Biochemist: The target is a nuclease, and the binder is a nanobody, numbered sequentially along its chain.

Target: MGTLIDTTDVFGNRITCTHETWMGHISCGHPIMIKNMDAVVDTIQNPEVVYQSSQNPESKVYFKESDTSSYSMYTKVVTRSISNTEGEIVSAWPQKVIKGGIGDEIYHKQD

Starting nanobody: QVQLQESGGGLVQPGGSLRLSCAASGTNFKRYAFGWYRQAPGKERELVASITARGTTKYAESVEGRFTISRDNVKNTLYLQMNSLKPEDTAMYYCRDYGTDSWGQGTQVTVSS

This is the structural model for those sequences.
């Protein structure tokens, strides 16, 4: 089974996620994500903020707030660089706050 | 193609002031974080100050209270106001674009009697 996600992030980099990573890691670790692939894709394409990972210098951490409830929930997506122009999704889950493994801010959406 | 053009360096006496500028093109200036780094001969390049897209700043302890980073999103220009300069501030100063991971060519600052 090949690639389930193949998209372009806010920087213009190709970002992929394999069936194995999606089903075997992301969905098993965070079962709610089974129904939330579109939120993961949207977070990569249209993040509110992107950080460099404080844990892994070749990784980026993307956040976008969901508007589906009266409580704020962020979709957090972590990518790892494959090359200067490509990366892969390594984890994703919902969070109430922007925290965990984040370093320098790289990008922020305007307005 | 990203271009970062630093200017404003020079020779100044201790206690003096300089204002560095970095003109950015080919990048999404208003949405990316930017910073100033410096490198003295024989030393590693170090962060001096950074500023996020929303204007949040961070400074090296050695320059806090003396240096001020700012940005002009209309002119796509990053600034570093350096006051109360000391000989230890002597270095090549570099502009960094965090979004593209690009660096300028540097501008020399020399603080000497």
């Amino acid at each position: 089974m090949g690639t389930l996600i193949d998209t372009t992030d806010v920087f213009g980099n190709r970002i992929t996620c394999t069936h194995e990573t999606w089903m075997g890691h992301i969905s098993c670790g965070h079962p709610i994500m089974i129904k939330n692939m579109d939120a993961v894709v949207d977070t990569i394409q249209n993040p509110e903020v992107v950080y460099q990972s404080s844990q892994n210098p070749e990784s980026k951490v993307y956040f976008k707030e969901s508007d589906t409830s009266s409580y704020s929930m962020y979709t957090k997506v972590v990518t790892r660089s494959i090359s200067n122009t490509e990366g892969e999704i390594v984890s994703a889950w919902p969070q109430k706050v922007i925290k965990g493994g984040i370093g320098d801010e790289i990008y922020h959406k305007q307005d | 193609q990203v271009q970062l053009q630093e200017s404003g360096g020079g020779l100044v006496q201790p206690g003096g002031s300089l204002r560095l500028s970095c003109a950015a093109s080919g990048t999404n200036f208003k949405r990316y974080a930017f910073g100033w780094y410096r490198q003295a001969p024989g030393k590693e390049r170090e962060l001096v100050a950074s500023i996020t897209a929303r204007g949040t700043t961070k400074y090296a302890e050695s320059v806090e209270g003396r240096f001020t980073i700012s940005r002009d999103n209309v002119k796509n220009t990053l600034y570093l106001q350096m006051n109360s300069l000391k000989p230890e501030d002597t270095a090549m100063y570099y502009c960094r674009d965090y979004g593209t991971d690009s660096w300028g060519q540097g501008t020399q600052v020399t603080v000497s009697s």

Structural biologist: All structures and effects here come from computation, not from experiment.

Biochemist: The binder's Phe34, in CDR1, has no steady target contact. If methionine took its place, would binding suffer?

Structural biologist: Yes, binding is predicted to suffer, and no reliable pose emerges. Contacts don't explain this; the ring may support the loop from within.

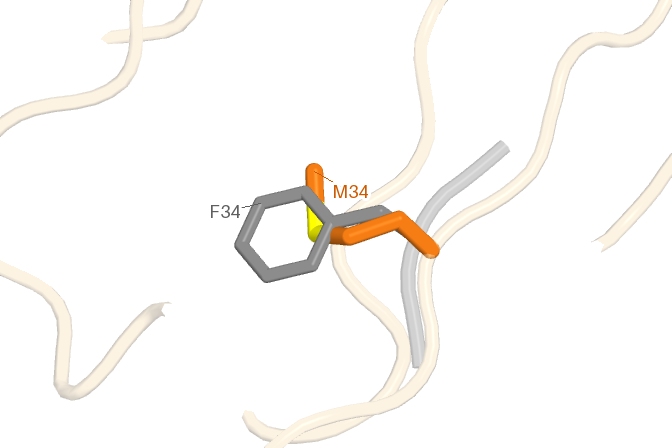
Methionine in place of Phe34, with no target residue near enough to draw; close-ups show old side chains gray, new ones orange and target residues blue. Throughout, dashed lines are the polar contacts of just the one model drawn; the text goes by what most predictions agree on, which may be fewer bonds.

Biochemist: Ala33 in CDR1 shares a backbone hydrogen bond with the target's Ile106. Does glutamine there render the binder less effective?

Structural biologist: Yes, less effective in the prediction, with no convincing placement. Closely paired backbones probably leave little room for a longer side chain.

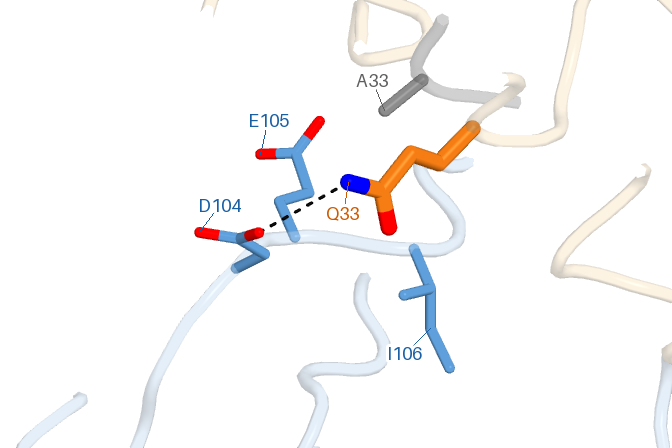
Glutamine in place of Ala33, with target Asp104, Glu105 and Ile106.

Biochemist: Gly99 in CDR3 grazes the target's Phe11 and Ile106. Any binding penalty from valine in its place?

Structural biologist: Yes, a predicted penalty, and the pose becomes uncertain. Valine could suit those hydrophobic neighbors chemically, but perhaps doesn't fit.

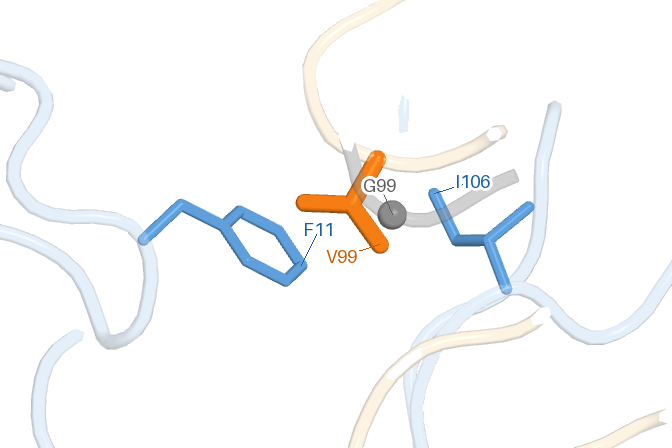
Valine in place of Gly99, with target Phe11 and Ile106.

Biochemist: Thr52 in CDR2 rests against the target's Glu105. Does phenylalanine there reduce affinity?

Structural biologist: Yes, predicted affinity decreases, and no arrangement is dependable. A large nonpolar ring is presumably a poor neighbor for that glutamate.

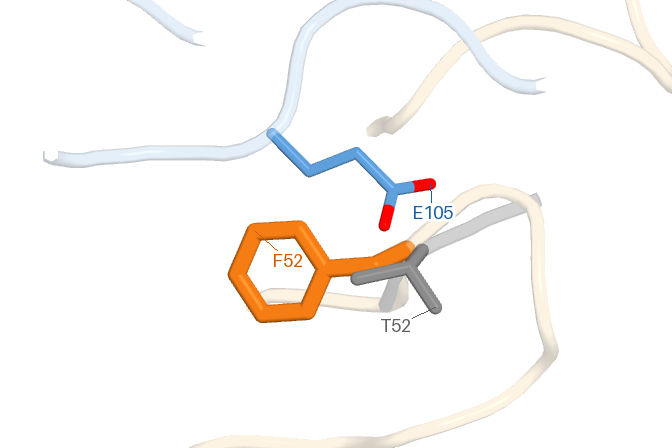
Phenylalanine in place of Thr52, overlaid on the parent's pose, with target Glu105.

Biochemist: Arg54 in CDR2 lies against the target's His108 and hydrogen-bonds to it. Tell me if leucine in its place compromises binding.

Structural biologist: It doesn't; it strengthens predicted binding. Leucine keeps the packing on His108 without the hydrogen bond, so a compact nonpolar contact may serve better than a long, charged one. This variant becomes the parent sequence.

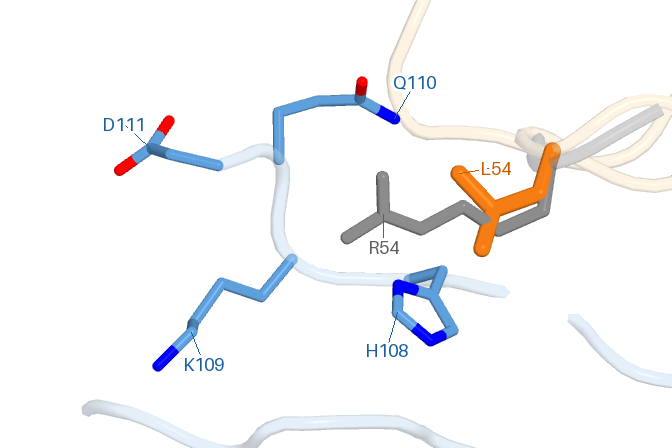
Leucine in place of Arg54, with target His108 through Asp111.

Biochemist: If tyrosine then took the place of Leu54, which leans on His108, would binding suffer?

Structural biologist: Yes, predicted binding suffers badly, and the complex has no trustworthy pose. The rigid ring may not fit where leucine and the flexible arginine can.

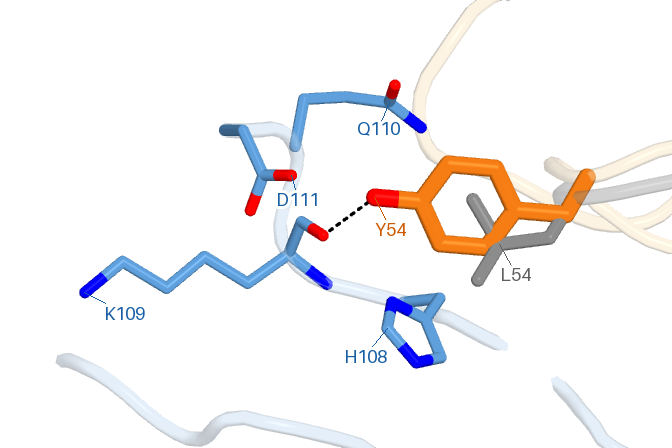
Tyrosine in place of Leu54, with target His108 through Asp111.

Biochemist: Does isoleucine in place of Thr52, the residue touching the target's Glu105, render the binder less effective?

Structural biologist: Yes, far less effective computationally, with the placement unresolved. Isoleucine keeps threonine's branching, which suggests that the added bulk or the missing hydroxyl matters.

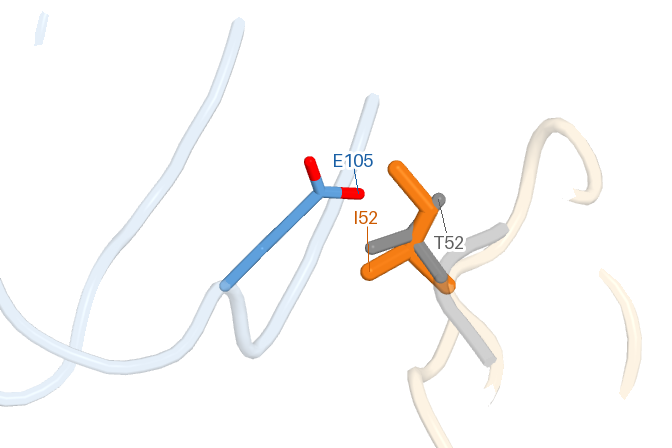
Isoleucine in place of Thr52, with target Glu105.

Biochemist: Any penalty from asparagine in place of Gly99, at that light contact with Phe11 and Ile106?

Structural biologist: Yes, a large predicted penalty, and no credible pose. A polar side chain also does poorly here, pointing toward limited space or a need for glycine's backbone flexibility.

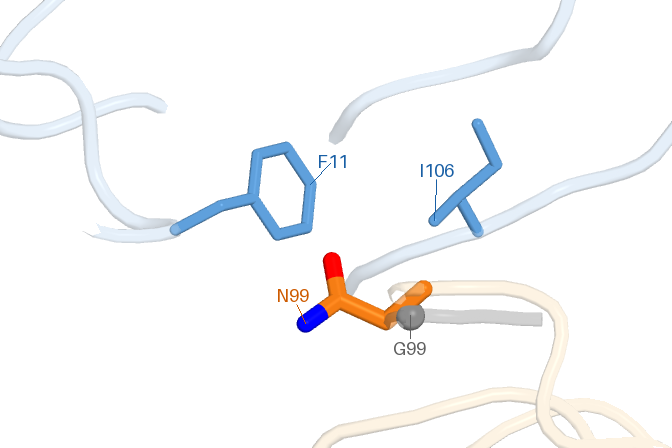
Asparagine in place of Gly99, overlaid on the parent's pose, with target Phe11 and Ile106.

Biochemist: In the parent sequence, the backbone of CDR1's Lys30 hydrogen-bonds to the target's Gln110. Does threonine there reduce affinity?

Structural biologist: No, predicted affinity seems steady. Threonine makes the same bond, which likely needs no particular side chain. The parent sequence keeps lysine.

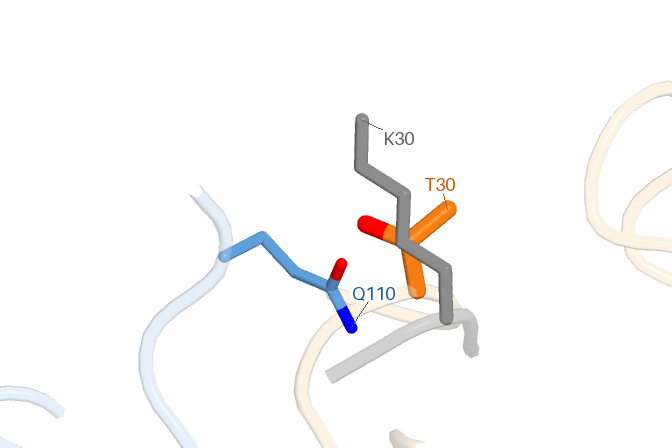
Threonine in place of Lys30, with target Gln110.

Biochemist: Arg31 in CDR1 touches the target's Tyr107 and Gln110 and pairs backbones with His108. Tell me if asparagine in its place compromises binding.

Structural biologist: It doesn't; predicted binding is much stronger. Asparagine retains the Tyr107 contact and the pairing, and its side chain adds a hydrogen bond to the His108 backbone. It leaves Gln110, which now hydrogen-bonds to the binder's Ala53 backbone and touches Leu54. The short amide may reinforce the pairing while letting CDR2 settle closer. The parent sequence now carries both Asn31 and Leu54.

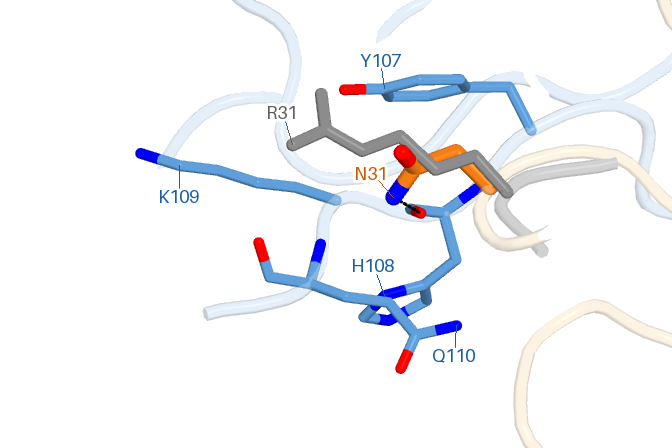
Asparagine in place of Arg31, with target Tyr107 through Gln110.

Biochemist: Thr57 in CDR2 makes no consistent contact with the target. If it became isoleucine, would binding suffer?

Structural biologist: No, it is expected to hold steady. Isoleucine also stays clear of the target, which probably explains the indifference. The substitution isn't kept.

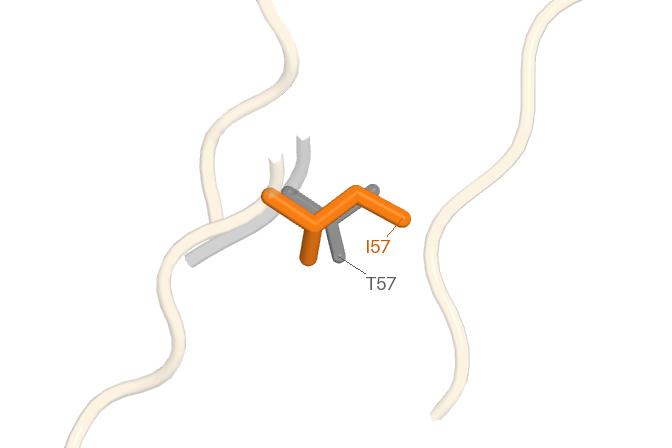
Isoleucine in place of Thr57, with no target residue near enough to draw.

Biochemist: Does arginine in place of Lys30, whose backbone bonds to Gln110, render the binder less effective?

Structural biologist: No; about equally effective in the model. Arginine keeps that bond, packs against Gln110 and adds a hydrogen bond to its backbone. Those gains may be offset by the cost of immobilizing a long side chain. Lysine stays.

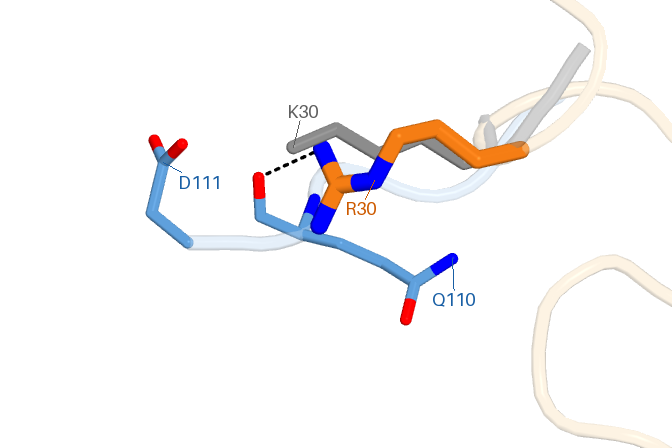
Arginine in place of Lys30, with target Gln110 and Asp111.

Biochemist: Any penalty from lysine in place of Gly99, which brushes Phe11 and Ile106?

Structural biologist: Yes, a heavy predicted penalty, with no well-defined complex. Even a flexible side chain seems hard to accommodate, and a charge would be unwelcome beside those nonpolar residues.

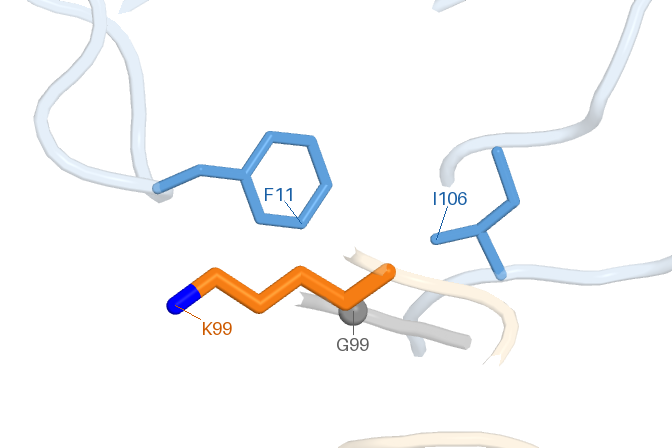
Lysine in place of Gly99, with target Phe11 and Ile106.

Biochemist: Does asparagine in place of Thr52, next to the target's Glu105, reduce affinity?

Structural biologist: Yes, computed affinity decreases. Asparagine still touches Glu105, but the binder's Asn31 trades its side-chain bond to the His108 backbone for one to the Gln110 backbone, and Leu54 loses Gln110. Polarity may preserve a pose, while threonine's shape seems to seat the loops better.

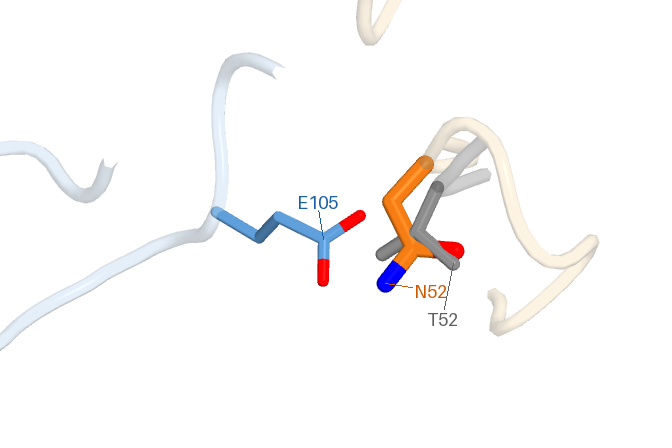
Asparagine in place of Thr52, with target Glu105.

Biochemist: Ala33 now packs against the target's Ile106 as well as pairing with its backbone. Tell me if tyrosine there compromises binding.

Structural biologist: Yes, predicted binding is severely compromised, and the pose can't be pinned down. As with glutamine, the bulk probably holds the backbones apart.

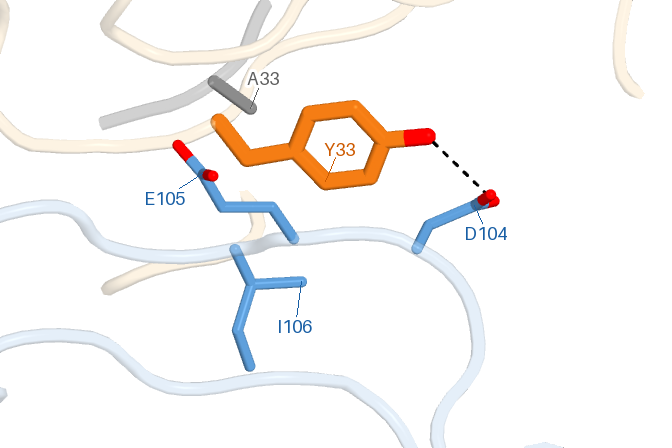
Tyrosine in place of Ala33, with target Asp104, Glu105 and Ile106.

Biochemist: Tyr32 in CDR1 sits against the target's Phe11 and Tyr107. If lysine took its place, would binding suffer?

Structural biologist: No, it holds about steady in the prediction. Lysine keeps only Phe11, while the binder's Asn28 picks up Tyr107 and Asn31 packs against His108 and Lys109. Asn31's side-chain bond to His108 disappears, as do the Thr52 contact with Glu105 and the Ala53 bond to Gln110. Gains and losses apparently balance, and the parent sequence keeps tyrosine.

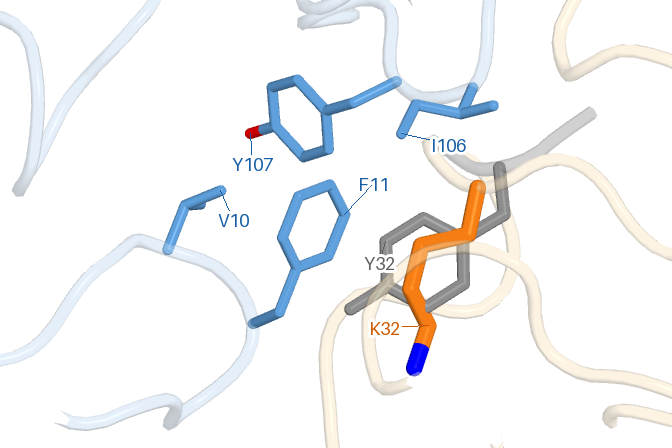
Lysine in place of Tyr32, with target Val10, Phe11, Ile106 and Tyr107.

Biochemist: Does phenylalanine in place of Gly99, just within reach of Phe11 and Ile106, render the binder less effective?

Structural biologist: Yes, it is modelled as far less effective, without a reliable pose. Any benefit from aromatic packing is presumably outweighed by crowding.

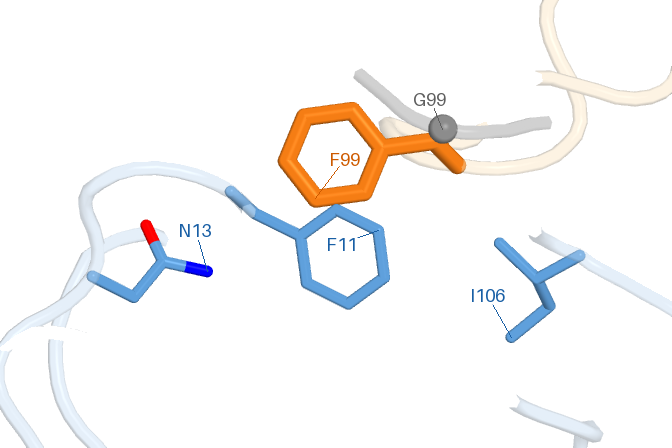
Phenylalanine in place of Gly99, with target Phe11, Asn13 and Ile106.

Biochemist: Any penalty from threonine in place of Gly99, at the same glancing contact?

Structural biologist: Yes, a large predicted penalty, and again the placement is uncertain. Every side chain tried here does worse, whatever its chemistry, suggesting that the loop needs glycine's smallness or flexibility.

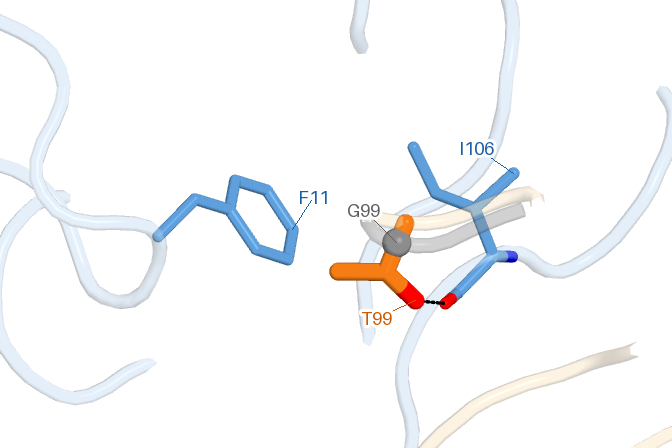
Threonine in place of Gly99, with target Phe11 and Ile106.

Biochemist: Which design comes out best?

Structural biologist: The one with asparagine in place of Arg31 and leucine in place of Arg54. It is predicted to bind far better than the start, though confidence in its interface is moderate.

Its sequence is: QVQLQESGGGLVQPGGSLRLSCAASGTNFKNYAFGWYRQAPGKERELVASITALGTTKYAESVEGRFTISRDNVKNTLYLQMNSLKPEDTAMYYCRDYGTDSWGQGTQVTVSS

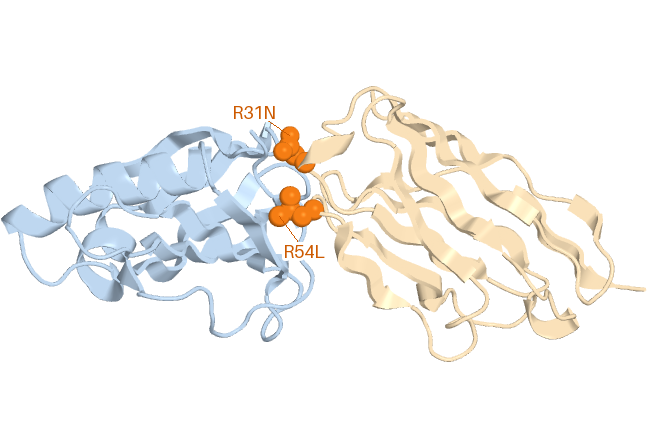
The final complex, with the target pale blue, the binder pale orange and the substituted side chains as orange spheres.

Biochemist: What does this target want from a binder?

Structural biologist: The predictions favor backbone pairing with its strand from Ile106 to His108, through binder positions 31 and 33. They prefer a short amide at 31 to bond with the His108 backbone, and tiny alanine at 33. In CDR2, they favor small, polar threonine at 52 beside Glu105, and a medium aliphatic side chain at 54 against His108 and Gln110. The binder's Lys58 forms a salt bridge with Asp104 and Tyr98 packs against Ile106, though neither is varied.

Positions 30, 32 and 57 tolerate the substitutions tried. The predictions argue against bulk at 33, larger or nonpolar side chains at 52, tyrosine at 54, methionine in place of Phe34, and replacing Gly99.